Student: The target is a NifU-like protein from Chloroflexota: MGDLYREQMLEHYHEPQNYGVLADAEVDVHLDNPTCGDTIHLTAQLDTEGRIAKVMFEGHGCVISMASASMLTEAVLGKTPQEVAALELHDIEDMMGGLRLSMGRVKCALLSVNALKKGLKERGRL

The starting binder is a nanobody: DVQLVESGGGSVQAGGSLRLSCAASGKTASLQWMGWFRQAPGKEREGVAAGRVRSGRTYYADSVKGRFTVSLDNAENTVYLQMNSLKPEDTALYYCAATSGVGRFPDRPDKYDYWGQGTQVTVSS

Where do they meet?

Tutor: Mostly along the target's helices. The binder's CDR2 arginines reach target E11, E74 and L77, CDR1 touches target A75, and CDR3 covers the surface around target L87, D94 and M95. All structures and changes in binding here are predictions, with no measurement behind them.

Student: Each step edits the best design so far, the parent sequence. What does G103→D in CDR3 do?

Tutor: Predicted affinity falls sharply. G103 lies just within reach of target D94 and M95, and the variant has no reliable pose. Aspartate probably adds unwelcome bulk and negative charge beside D94.

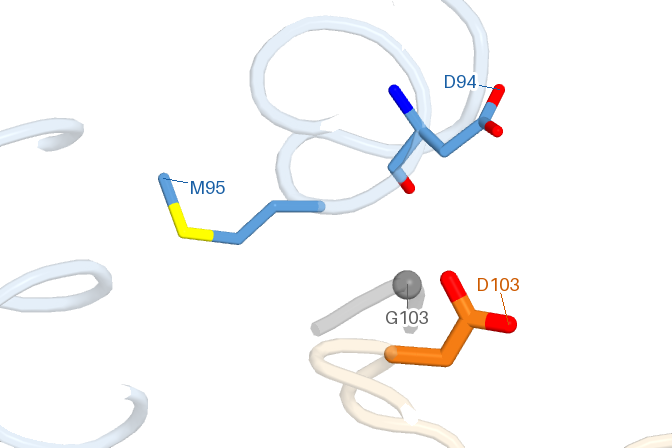
G103→D near target D94 and M95, with the old side chain gray, the new one orange and target residues blue. Each close-up shows one of several predicted models, with close polar atoms joined by dashes; a bond that most other predictions lack is treated as absent in the text.

Student: And R52→N in CDR2?

Tutor: It ranks worse. R52 rests against target E74 and forms a salt bridge with it. The variant's placement is uncertain, but a short, neutral asparagine cannot supply that charge pairing.

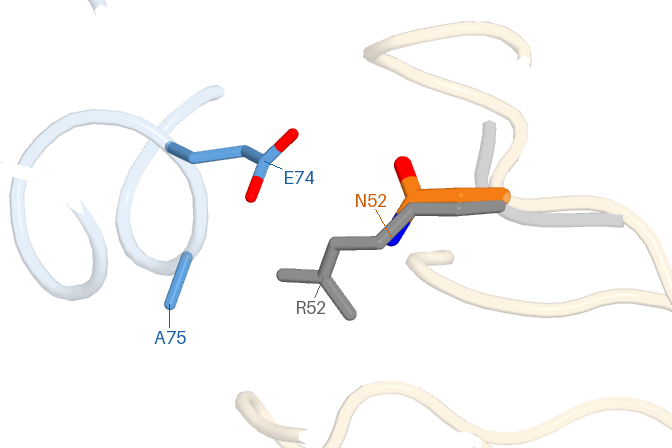
R52→N laid onto the earlier design's pose, with target E74 and A75.

Student: What about R54→M in the same loop?

Tutor: That ranks far worse. R54 lies against target L77, and the methionine variant cannot be placed with confidence. Methionine might seem a natural partner for leucine, so arginine's polar, charged tip may be what matters.

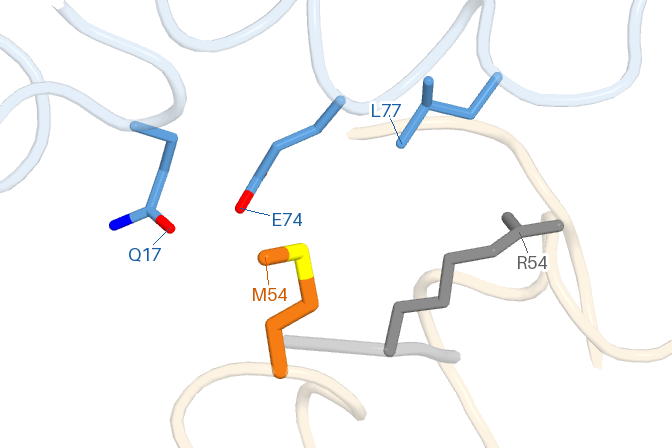
R54→M with target Q17, E74 and L77.

Student: Suppose S30→N in CDR1 comes with R57→I in CDR2?

Tutor: Predicted affinity falls. S30 only grazes target L77, G78 and K79, whereas R57 forms salt bridges with target E11 and E74 and a hydrogen bond with H12. Isoleucine can make none of those bonds, but with two substitutions and no dependable pose, neither can be singled out.

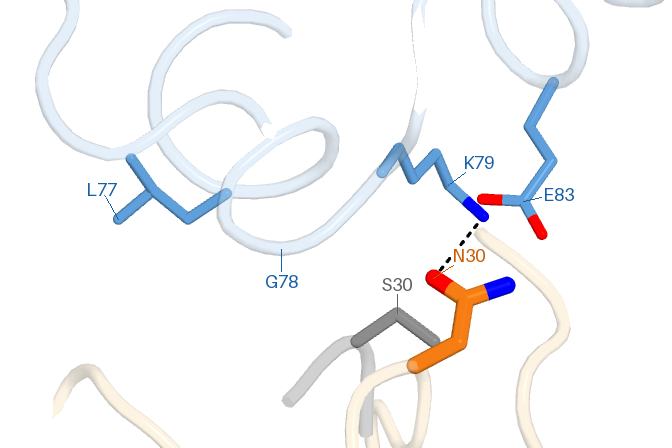
S30→N with target L77, G78, K79 and E83.

Student: How do V102→I and R104→Y fare together in CDR3?

Tutor: Predicted affinity rises greatly, and both enter the parent sequence. I102 keeps valine's contacts with target A75, L87, D91 and M95 and also reaches K79. Y104 gives up arginine's contacts with target H12, M71, E74 and M95 and settles against L4 and Q8, keeping the backbone hydrogen bond to D94. Binder Q32 gains a bond to the backbone of target L77. Fuller packing by isoleucine and the aromatic ring could each help, but this step cannot separate them.

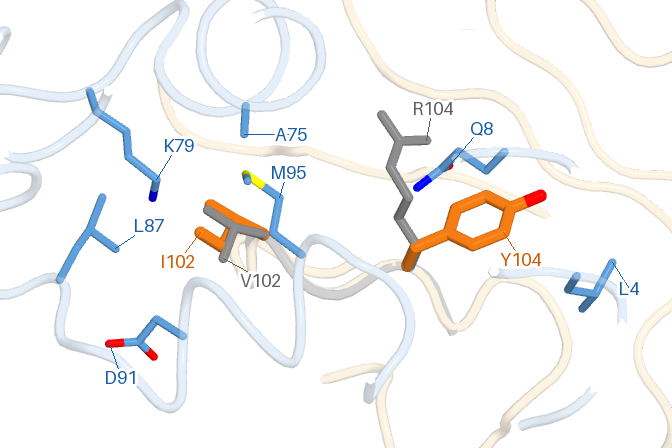
V102→I and R104→Y with target L4, Q8, A75, K79, L87, D91 and M95.

Student: What happens with G101→K in CDR3?

Tutor: It ranks far worse. Neither residue holds a lasting contact with the target. Elsewhere, binder S30 and S55 gain hydrogen bonds to target E83 and E74, while binder Q32, Y59 and F105 lose contacts with target L77, L4 and G98, respectively. The effect seems indirect, perhaps through loop shape.

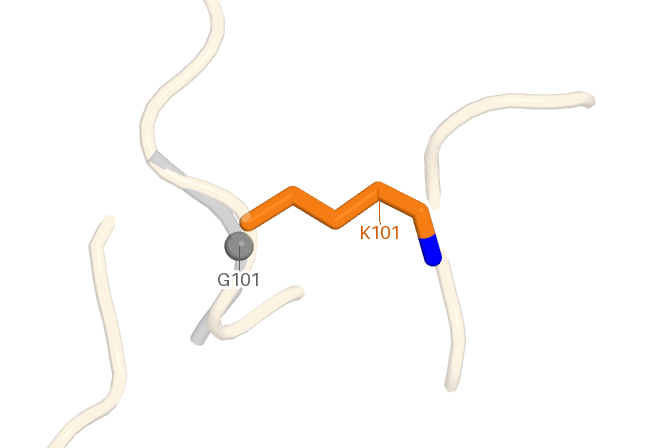
G101→K, with no target residue close enough to draw.

Student: And S30→K in CDR1 with F105→N in CDR3?

Tutor: Predicted affinity falls steeply, and no trustworthy pose emerges. In the parent sequence, S30 skims target R51, G78, K79 and E83, while F105 covers target D94, G97 and G98. Lysine might be repelled by the basic residues, and asparagine lacks the ring's broad surface. Either could be responsible.

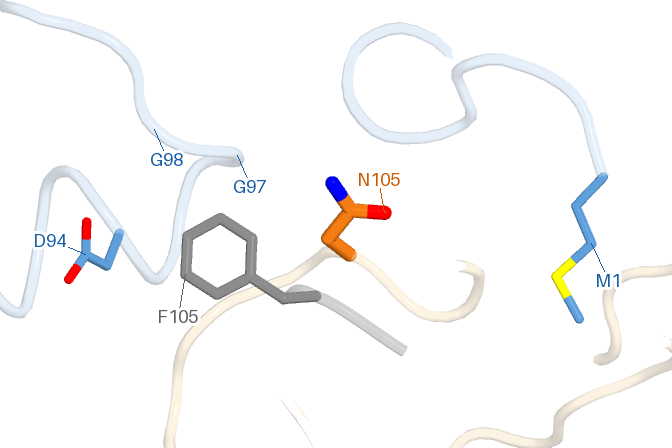
F105→N with target M1, D94, G97 and G98.

Student: What does G103→D do between I102 and Y104?

Tutor: Again it ranks far worse, with no reliable pose. Glycine still sits at the edge of target D94 and M95, and its new neighbours apparently make aspartate no easier to accommodate.

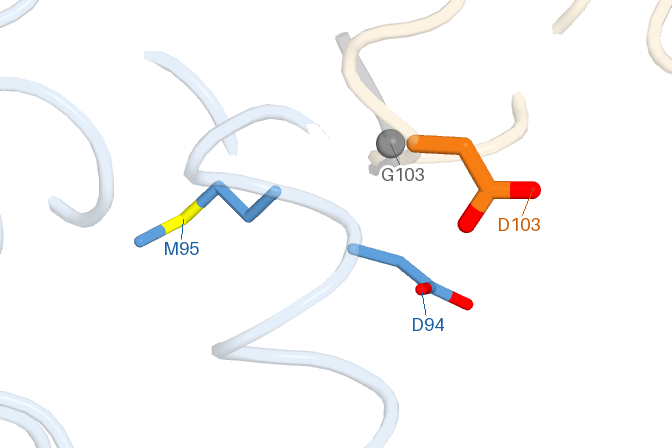
G103→D with target D94 and M95.

Student: How about A29→T in CDR1?

Tutor: Predicted affinity is about unchanged, so alanine stays. A29 rests on target R51, which threonine merely brushes. Binder Q32 loses its bond to target L77, and binder S100 and I102 lose contacts with target K79. The contacts don't explain why this costs so little.

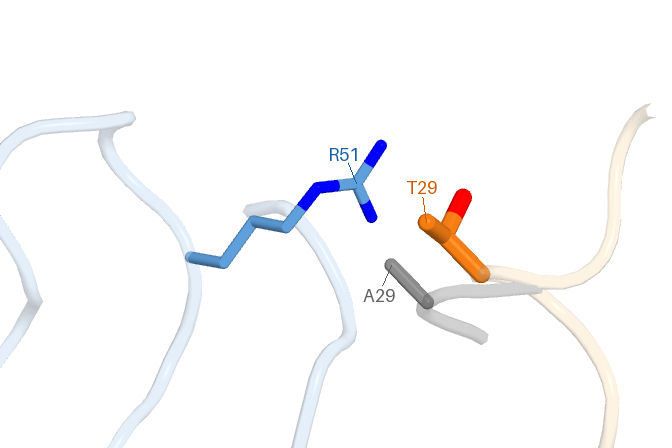
A29→T with target R51.

Student: And D107→G in CDR3?

Tutor: The variant ranks worse. D107 has only a glancing contact with target L4, and glycine has no stable one, while binder Q32 gains contact with target K79. That explains little, though glycine may loosen the loop.

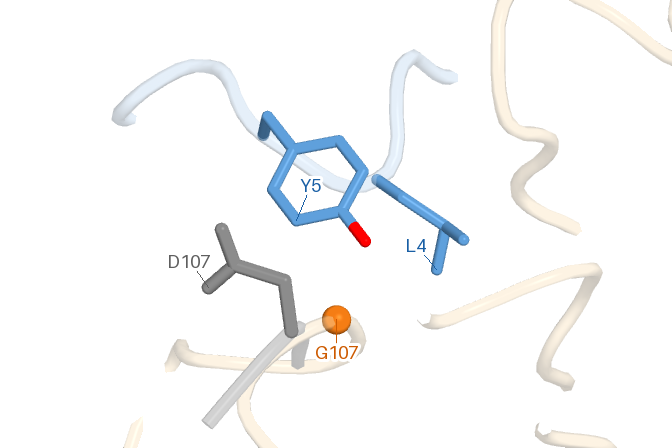
D107→G with target L4 and Y5.

Student: What comes of Y104→S?

Tutor: Predicted affinity falls. Serine keeps the backbone bond to target D94, touches Y5 and bonds to the backbone of M95, but loses tyrosine's packing against L4 and Q8. Binder A29 also loses its contact with target R51, and Q32 its bond to target L77. A small polar side chain seems a poor replacement for the ring.

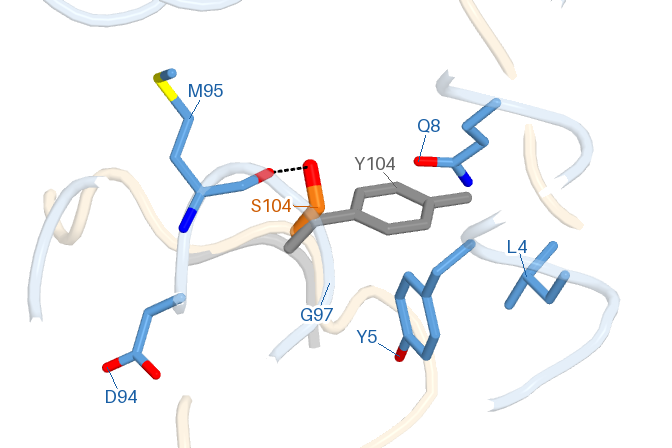
Y104→S with target L4, Y5, Q8, D94 and M95.

Student: What about Q32→N in CDR1?

Tutor: It ranks better and joins the parent sequence. Asparagine keeps the hydrogen bond to the backbone of target A75 and drops the one to L77. Binder S30 gains bonds to target K79 and E83, and Y104 gains one to target Q8, although binder Y59 and I102 lose contact with target L4 and K79. An amide shorter by one carbon may let CDR1 seat more comfortably.

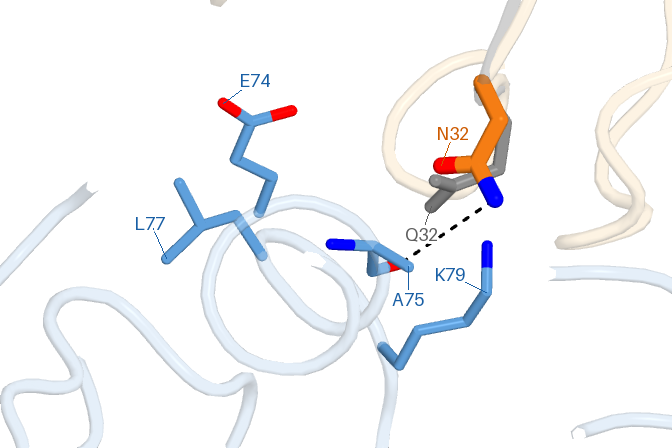
Q32→N with target E74, A75, L77 and K79.

Student: And Y104→G?

Tutor: There is a large fall in predicted affinity. Tyrosine's contacts with target L4 and Q8 vanish, as does the backbone bond to D94. Binder Y59 picks up L4 and Q8, but binder A29 and S30 lose contacts with target R51, K79 and E83. Since arginine, tyrosine and serine all keep the D94 bond, a side chain here probably helps hold the backbone in place.

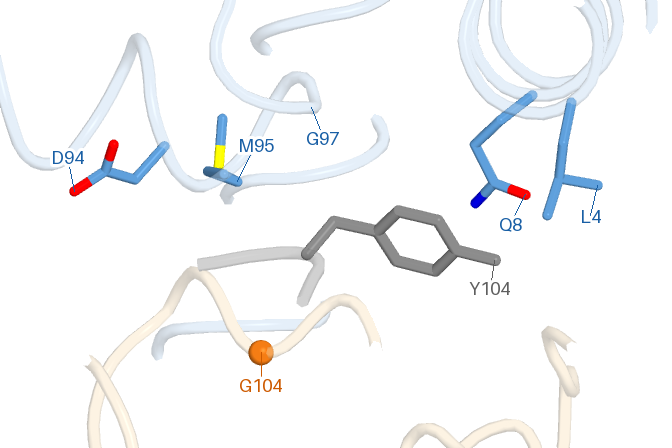
Y104→G with target L4, Q8, D94, M95 and G97.

Student: How does G101→K fare on the present parent sequence?

Tutor: Predicted affinity rises, and the lysine is carried forward. Like glycine, it makes no persistent target contact. Binder S30 gains packing against target K79, and Y104 trades its bond to target Q8 for a backbone bond to Y5. Binder R57 loses its bonds to target H12 and E74. Only Q32→N separates this background from the one where the same substitution ranks far worse, so its effect appears to depend on position 32. The contacts don't show why.

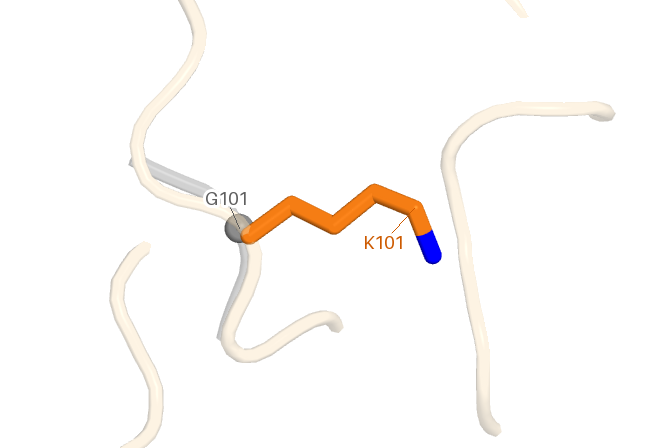
G101→K, with no target residue within drawing distance.

Student: What does A29→S do?

Tutor: It ranks worse. Both residues lie against target R51. Binder S30 gains hydrogen bonds to target R51 and G78, and R57 gains a salt bridge to target E11, but S30's packing against target K79 and Y104's bond to target Y5 disappear. Extra polar contacts evidently need not raise predicted affinity.

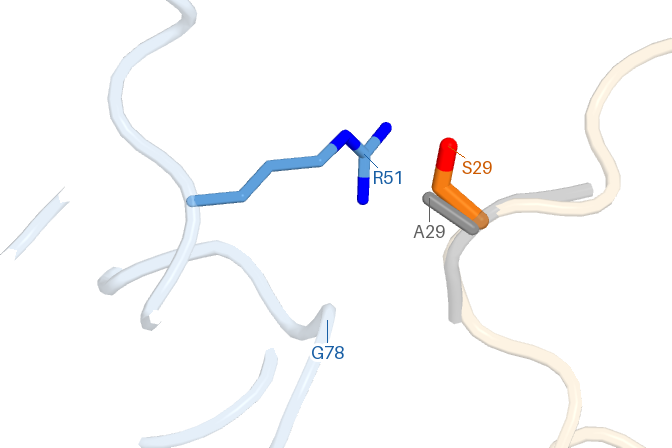
A29→S with target R51 and G78.

Student: Which design ranks best overall?

Tutor: The one carrying Q32→N, G101→K, V102→I and R104→Y. It ranks far better than the start, and its interface is confidently predicted: DVQLVESGGGSVQAGGSLRLSCAASGKTASLNWMGWFRQAPGKEREGVAAGRVRSGRTYYADSVKGRFTVSLDNAENTVYLQMNSLKPEDTALYYCAATSKIGYFPDRPDKYDYWGQGTQVTVSS

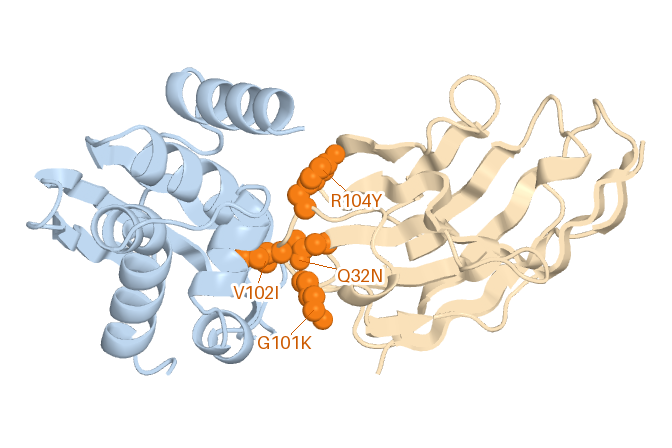
The final complex, with the target pale blue, the binder pale orange and side chains that differ from the start as orange spheres.

Student: So what does this target want from a binder?

Tutor: The predictions favor a CDR3 with hydrophobic bulk at 102 against target A75, L87 and M95, and tyrosine at 104 beside target Y5, its backbone bonded to D94. Binder F105 and K111 also meet D94, through packing and a salt bridge. In CDR2 they favor arginines at 52 and 54, facing target E74 and L77. In CDR1 they favor a short amide at 32, bonded to target A75 and K79, and alanine or threonine at 29.

They disfavor aspartate at binder position 103, small residues at 104 and glycine at 107. Lysine at 101 is favored only alongside N32, and the separate contributions of binder S30, R57, I102 and F105 remain unresolved.